Biochemist: The target is Boletus edulis lectin, with this sequence: MTYTLPVAIVNDTEDALTVIEKTCWYYANGGAWTEDTGHKLTLTLGGSGTSGMLRIRASSGHIFSVIVGYHNYDFWCDAQVDLHDDDTAVKLHPEYYNGGRLSSQANPSIERKSSAGRTVKVHLQSLPCGIPPVIINYS

The starting minibinder is: NEEEDAELTRFFNSVADMKGGSDLALMIFEVLENRVRAYDESGEGNREDKEELLRAIQLALEVWEEKGSPEVRERARRLYAYGKRVLRRQ

The two are predicted to dock like this:
């Protein structure tokens, strides 16, 4: 089963946000990001055990990540804040799998606060269609 | 049920009030419309699921008739008309 999730980035700050890295994790079924604009993307998840990650840089220098995945009939998400330049999505994404240090971080929604007081919030809202739109709020 | 309707209405209202709410509304309408289109193409689906989907579309229309730009209102109206045509089919 393939799921196509619209993803929106809502920036409530005066900082500029740039998606600087996109990764997908999958086994057989595939996954993809399609970028429509710098703040509107589409995530395709090919089945259970798939996820997509974005790494985003604010013009302040703050780097954060957002991940959205699908596992056993549930969509899940997480975020990490205060990333260093070398905390790439290529390095972070695998940490959610195969007993990695982030493998227990499966949430229906999440809010993380940076050391500088910024908030990254990921909204997953169930609709009767079975596809949750994803809203990433930076404030 | 009434609790689920209230929760969904609260979500739609919160999205309508967000920065860029018009673009977010169109995103939500497309998600709902894709499900209507799937029913339209298959001709299948149980009545309860179809009624639940149509109700969600109706709630979205109610929110964005009040809060939406002309473009958003027009799109919500077309979605609801399409939903009624497909989801109420005998």

None of these binders has been made or tested; all structures and outcomes are predictions.

Before I order Phe12→Met/Met27→Leu, is it expected to hurt binding?

Structural biologist: Yes, predicted binding suffers badly. In the starting binder, Phe12 on helix 1 rests against target Leu127, and Met27 on helix 2 covers target Pro6 and Ala8. The variant cannot be placed reliably on the lectin. Losing the ring or shortening the reach at 27 could be responsible.

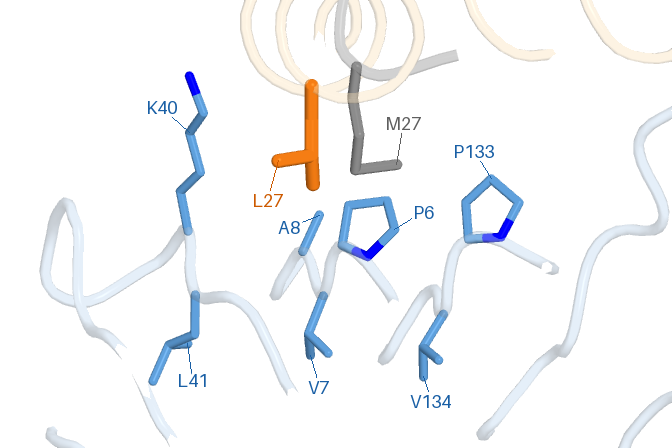
Met27→Leu near target Pro6, Ala8 and Lys40, with the old side chain gray, the new one orange and the target's residues blue. Throughout, dashed lines are the polar contacts of just the one model drawn; the text counts only contacts that most of the models share.

Biochemist: Is the Phe11→Val variant predicted to be a stronger binder?

Structural biologist: No, it is modelled as far weaker than the start, our current lead. Phe11 on helix 1 lies against target Gln125 and Ile135, and with valine no dependable binding mode emerges. Valine is probably too short to span those two residues.

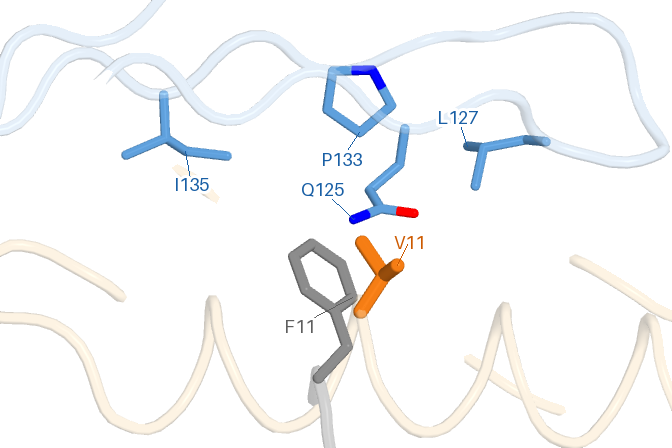
Phe11→Val beside target Gln125 and Ile135.

Biochemist: Does Ala56→Met undermine what the current lead does well?

Structural biologist: Yes, predicted binding falls sharply. Ala56 on helix 3 sits against target Pro128. Methionine also reaches target Leu127, and the binder gains contacts with target Cys129. However, binder Phe11, Phe12 and Val31 lose target Ile135, Leu127 and Ile131, respectively. The extra bulk seems to disturb the fit elsewhere.

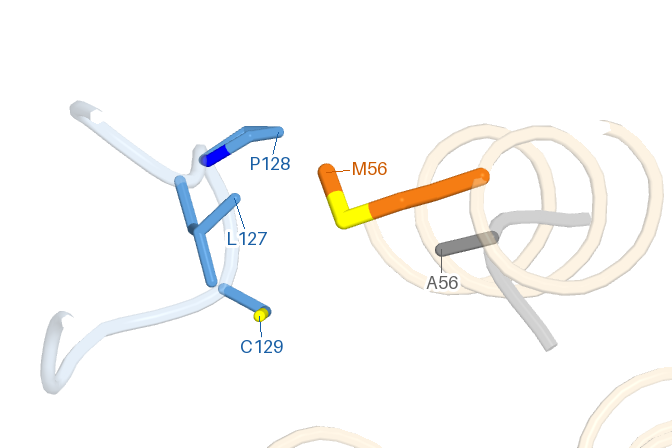
Ala56→Met beside target Leu127, Pro128 and Cys129.

Biochemist: What consequence does Phe11→Leu/Leu53→Val have for binding?

Structural biologist: Computed binding becomes much weaker. The ring against target Gln125 and Ile135 is gone, and no convincing complex forms. Leu53 on helix 3 only grazes target Pro128, so I suspect position 11, though this design cannot separate the two.

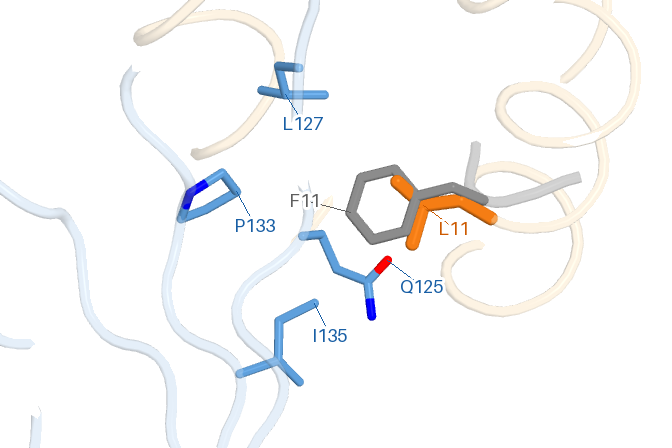
Phe11→Leu near target Gln125, Pro133 and Ile135.

Biochemist: Before Glu7→Asp/Leu24→Arg goes on the order sheet, does it hurt predicted binding?

Structural biologist: Yes, the predicted loss is severe. Glu7 on helix 1 just brushes target Gln125, while Leu24 on helix 2 leans on target Val10. The variant's placement is uncertain, but a charged arginine plausibly suits that nonpolar patch poorly.

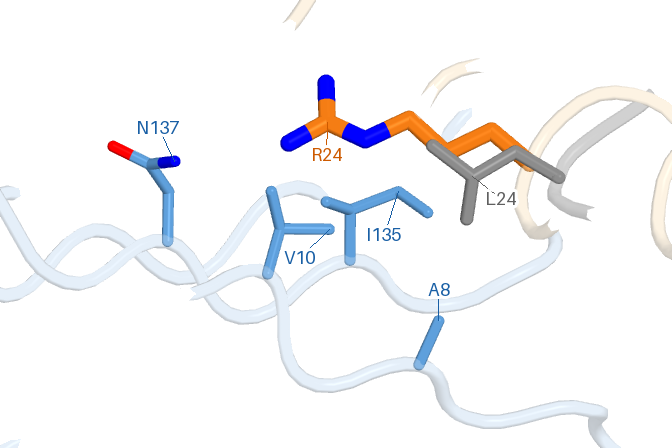
Leu24→Arg near target Ala8, Val10 and Ile135.

Biochemist: Does Val15→Phe/Met18→Ile make a stronger binder?

Structural biologist: No, it is computed to be much weaker. Val15 on helix 1 skims target Ile135, whereas phenylalanine finds no lasting partner. Binder loop residue 18 moves from target Ile135 to Val10. Binder Ile28 gains target Pro133, but binder Phe12, Leu24 and Val31 each lose a contact, so the new shapes may unsettle the surrounding packing.

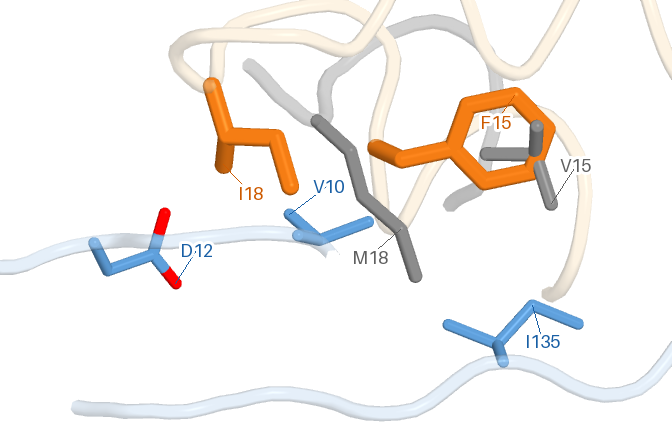
Val15→Phe/Met18→Ile with target Val10, Asp12 and Ile135.

Biochemist: Does Lys19→Arg undermine the current lead?

Structural biologist: No, its predicted binding keeps pace. Either residue in this binder loop hydrogen-bonds to the backbone of target Asn11, as suits two long, positively charged side chains. With no clear gain, lysine stays.

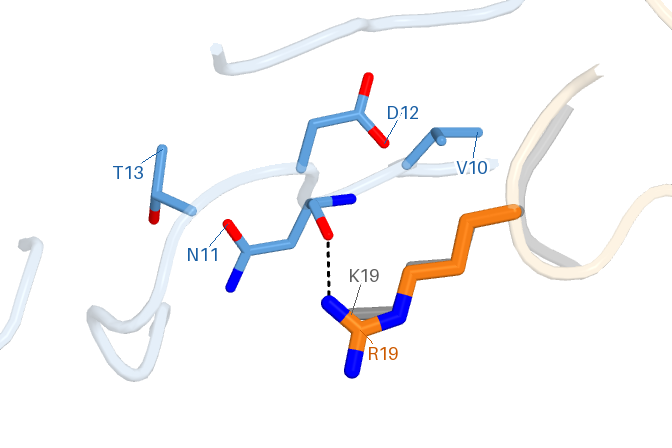
Lys19→Arg beside target Asn11 and Asp12.

Biochemist: What does Phe11→His/Ile28→Leu do to binding?

Structural biologist: Predicted binding becomes far weaker, with no trustworthy arrangement of the two proteins. Histidine keeps a ring, but a smaller, more polar one that may cover target Gln125 and Ile135 poorly. Ile28 on helix 2 lightly touches target Pro133, and its replacement could also contribute.

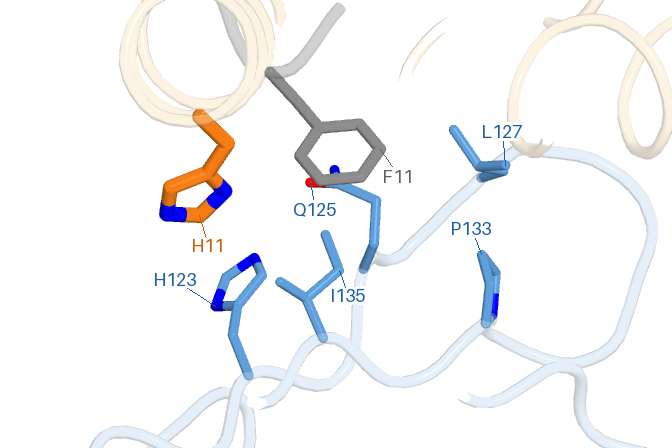
Phe11→His near target His123, Gln125 and Ile135.

Biochemist: If I order Val31→Met, should I expect binding to suffer?

Structural biologist: No, the prediction is essentially neutral. Val31 on helix 2 contacts target Pro6 and Ile131; methionine keeps both and adds Cys129 and Pro133. Meanwhile binder Leu24 trades target Val10 for Ala8, and binder Met27 trades target Ala8 for Lys40. Touching more brings no clear advantage, so valine stays.

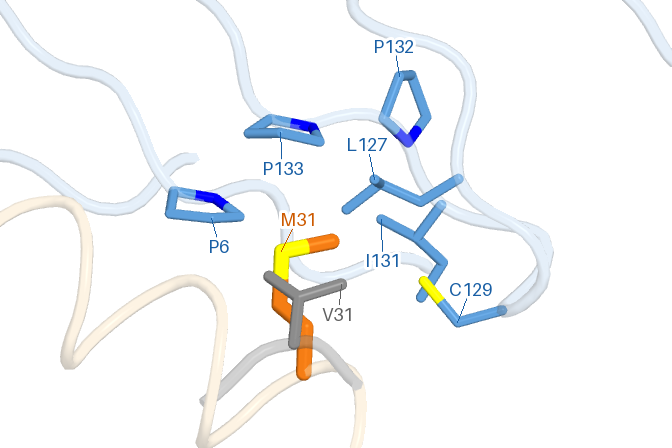
Val31→Met among target Pro6, Cys129, Ile131 and Pro133.

Biochemist: Is the Arg35→Glu/Ala56→Met variant a stronger binder?

Structural biologist: No, it is predicted to be much weaker. Arg35 on helix 2 lies against target Cys129. Glutamate keeps that contact, adds target Gly130 and hydrogen-bonds to the backbone of target Ile131. But Met56 again reaches target Leu127, while binder Phe12 loses it and Val31 loses target Ile131. This resembles Ala56→Met alone, so glutamate may not be at fault.

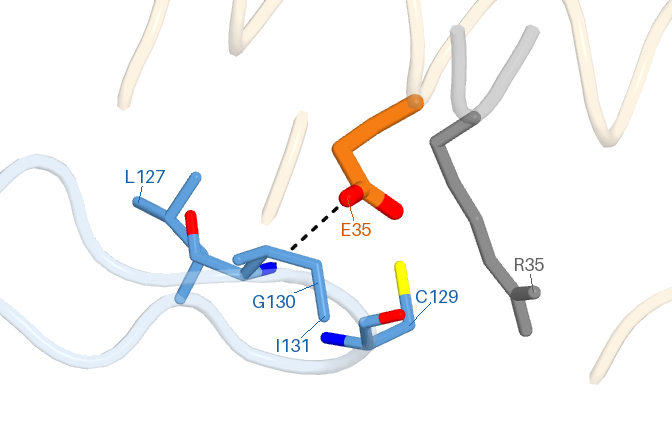
Arg35→Glu beside target Cys129, Gly130 and Ile131.

Biochemist: Does Val31→Asn/Arg35→Phe undermine what the current lead already has?

Structural biologist: Yes, computed binding drops steeply. The original pair covers target Pro6, Ile131 and Cys129, while the variant has no well-defined position on the lectin. A polar amide at 31 may be costly against nonpolar neighbours, and a rigid ring at 35 may fit badly.

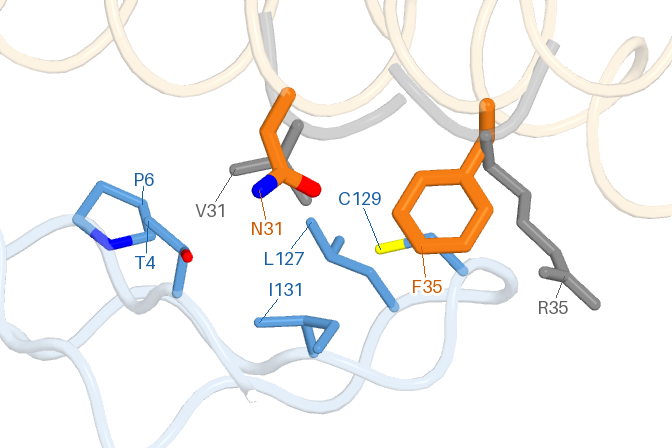
Val31→Asn/Arg35→Phe near target Pro6, Cys129 and Ile131.

Biochemist: What consequence does Glu7→Ser/Met27→Tyr have?

Structural biologist: Predicted binding becomes much weaker, and the complex is too uncertain to assign contacts. Binder Glu7 hardly engages target Gln125, so my suspicion falls on position 27. Flexible methionine may settle over target Pro6 and Ala8 better than tyrosine or leucine, although neither replacement appears alone.

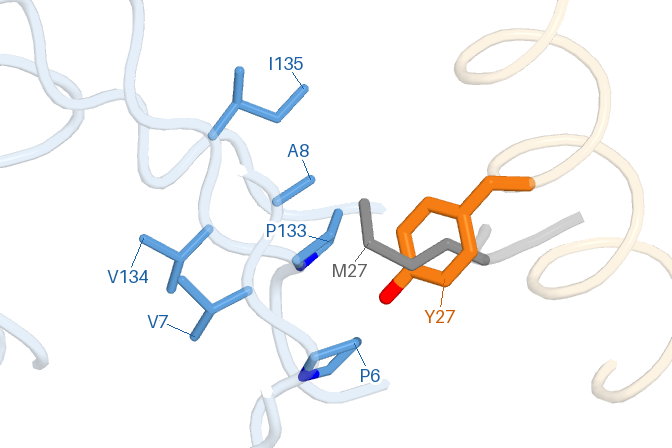
Met27→Tyr near target Pro6, Ala8 and Pro133.

Biochemist: Before I add Lys19→Phe/Glu52→Val to the order, does it hurt binding?

Structural biologist: Yes, predicted binding suffers greatly. Binder residue 19 gives up its hydrogen bond to target Asn11 and lies against target Asp12, perhaps an awkward partner for a bulky aromatic ring. Residue 52 on helix 3 meets target Pro128 either way. Binder Val15 and Leu24 gain target Ile135 and Met18 gains target His123, but Phe11 loses target Ile135, which may matter more.

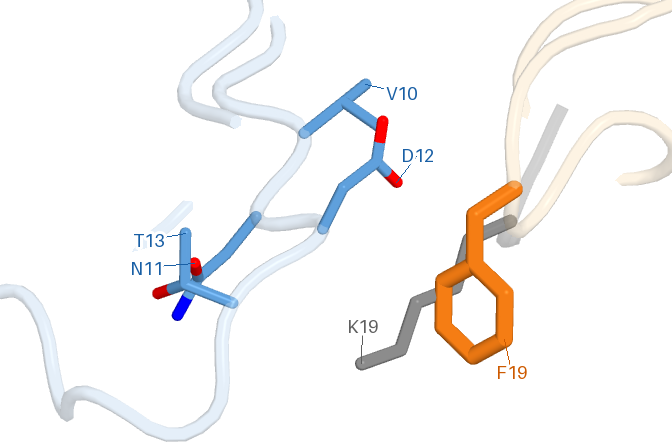
Lys19→Phe beside target Asn11 and Asp12.

Biochemist: Is Phe12→Leu/Leu24→Val expected to bind more strongly?

Structural biologist: No, it is expected to bind far more weakly. Leucine at 12 fails to keep phenylalanine's contact with target Leu127. At 24, packing against target Val10 gives way to glancing contacts with target Ala8, Val10 and Ile135. The whole binder shifts, and its Val31 loses target Ile131. Shrinking both residues may remove too much support.

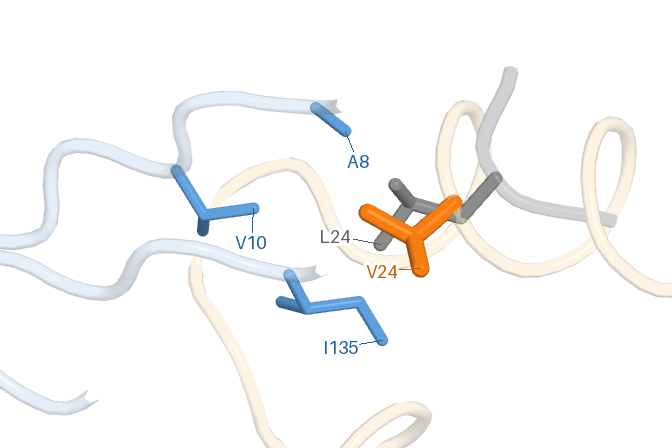
Leu24→Val near target Ala8, Val10 and Ile135.

Biochemist: Does Leu24→Val/Glu52→Arg undermine the current lead?

Structural biologist: No, it builds on it: predicted binding improves, and this design becomes the current lead. Val24 again touches the target only lightly, and arginine, like glutamate, rests on target Pro128. Binder Met18 moves from target Ile135 to Val10, and binder Val31 loses target Ile131. These contacts don't explain the gain, though the charge reversal might contribute. Since Val24 is tolerated here, Phe12→Leu looks the likelier problem in the previous design.

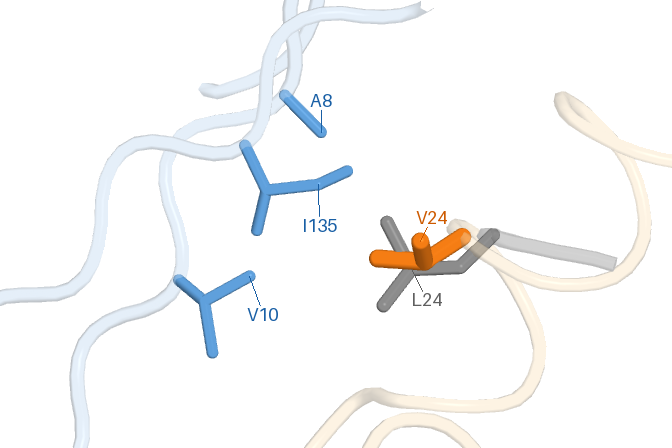
Leu24→Val with target Ala8, Val10 and Ile135.

Biochemist: What consequence does Leu32→Phe have for binding?

Structural biologist: Practically none; predicted binding is about the same. Leu32 on helix 2 only grazes target Leu127, whereas phenylalanine settles against it. Binder Lys19 gains target Asp12, but binder Phe12 loses target Leu127, so one ring may simply take over from another. The current lead keeps leucine.

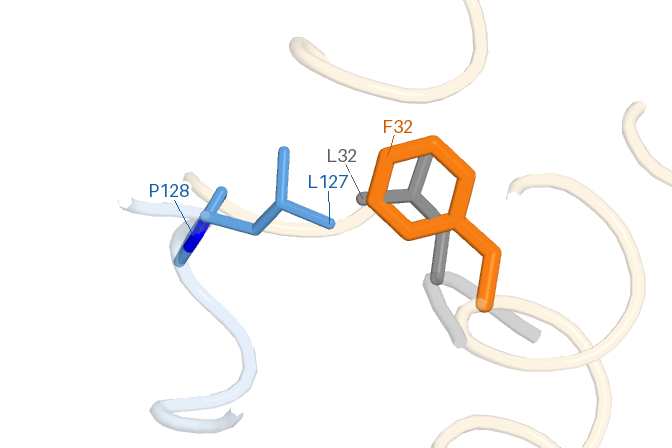
Leu32→Phe beside target Leu127 and Pro128.

Biochemist: Before I order Val31→Ala/Arg52→Glu, does it hurt binding?

Structural biologist: Yes, predicted binding is much weaker than in the current lead. Val31 sits on target Pro6, whereas alanine merely brushes target Cys129. Residue 52 keeps target Pro128, and binder Met18 regains target Ile135. Lost nonpolar bulk, the restored negative charge or both could account for the drop.

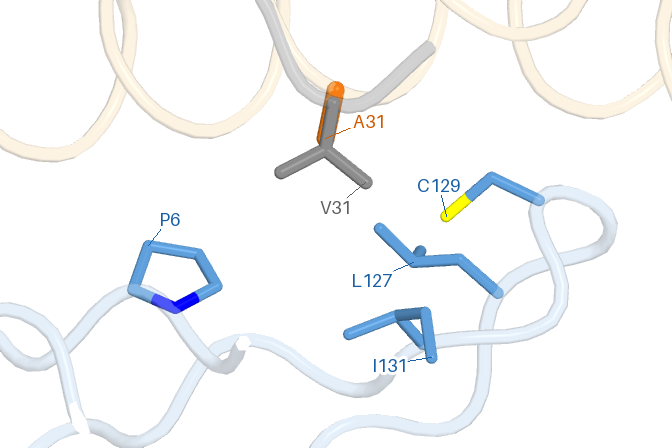
Val31→Ala near target Pro6, Cys129 and Ile131.

Biochemist: Is the Arg35→Ala variant a stronger binder?

Structural biologist: Yes, it is modelled as stronger and becomes the current lead. Alanine keeps arginine's contact with target Cys129, and binder Val31 recovers target Ile131. Removing the long, charged side chain may let helix 2 sit more snugly against this target loop.

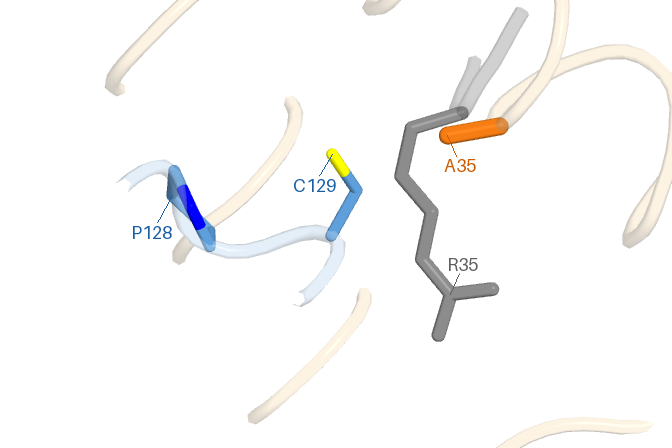
Arg35→Ala beside target Pro128 and Cys129.

Biochemist: Does Lys19→Pro/Phe29→Ile undermine what the current lead does well?

Structural biologist: No, predicted binding improves, and both replacements are kept. By now Lys19 only skims target Val10 and Asp12; proline rests against both and may stiffen the binder loop. Binder Met18 also gains target Ile135. Neither residue at 29 on helix 2 holds a target contact, but an indirect effect is possible, so proline cannot take sole credit.

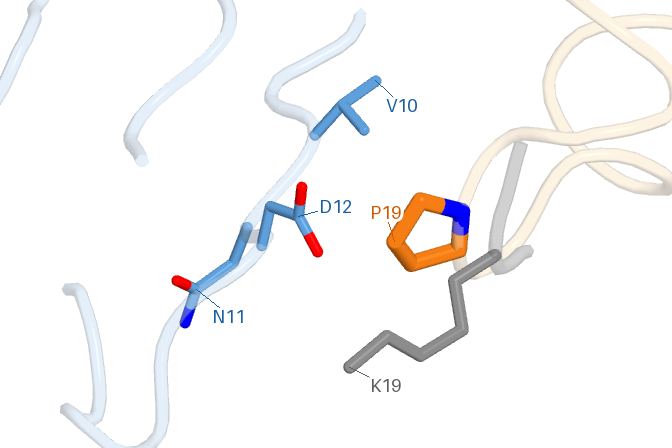
Lys19→Pro beside target Val10, Asn11 and Asp12.

Biochemist: Which design is best overall?

Structural biologist: That last one, carrying Lys19→Pro/Leu24→Val/Phe29→Ile/Arg35→Ala/Glu52→Arg. It is predicted to bind far better than the start, with a confidently modelled interface. Its sequence is: NEEEDAELTRFFNSVADMPGGSDVALMIIEVLENAVRAYDESGEGNREDKERLLRAIQLALEVWEEKGSPEVRERARRLYAYGKRVLRRQ

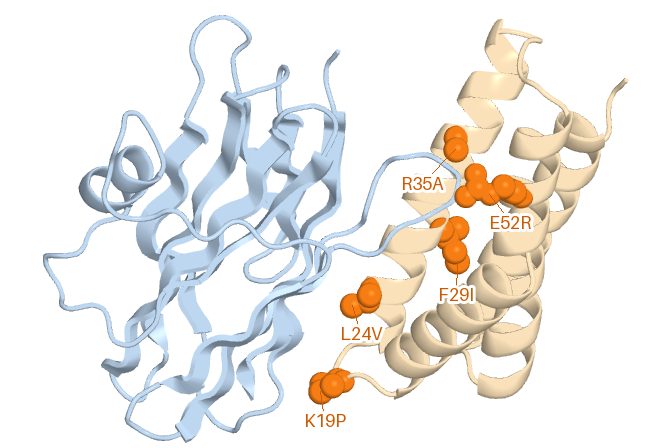
The whole final complex, with the target pale blue, the binder pale orange and the side chains that differ from the start as orange spheres.

Biochemist: So what does this target want from a binder?

Structural biologist: The predictions favor a closely fitted, mostly nonpolar surface. Over the target's strands and their edges, they favor binder Phe11 against target His123, Gln125 and Ile135, and flexible Met27 against target Pro6, Ala8 and Lys40. Binder Met18 and Pro19 together cover target Val10, Asp12 and Ile135, and binder Glu7 hydrogen-bonds to target Gln125.

Along the target loop, binder Ile28 meets target Pro133 and binder Leu32 meets target Leu127. Position 31 suits valine or methionine against target Pro6 and Ile131. Small alanines are favored at 35 and 56, beside target Cys129 and Pro128. Arginine at 52 also meets Pro128, though its benefit, like proline's at 19, is never isolated.

The predictions argue against shrinking Phe11 or putting methionine at 56. Paired replacements also suggest keeping Phe12 and Met27, and avoiding arginine at 24 or a tiny or polar residue at 31. Extra contacts alone are a poor guide, since they often come at the expense of packing elsewhere.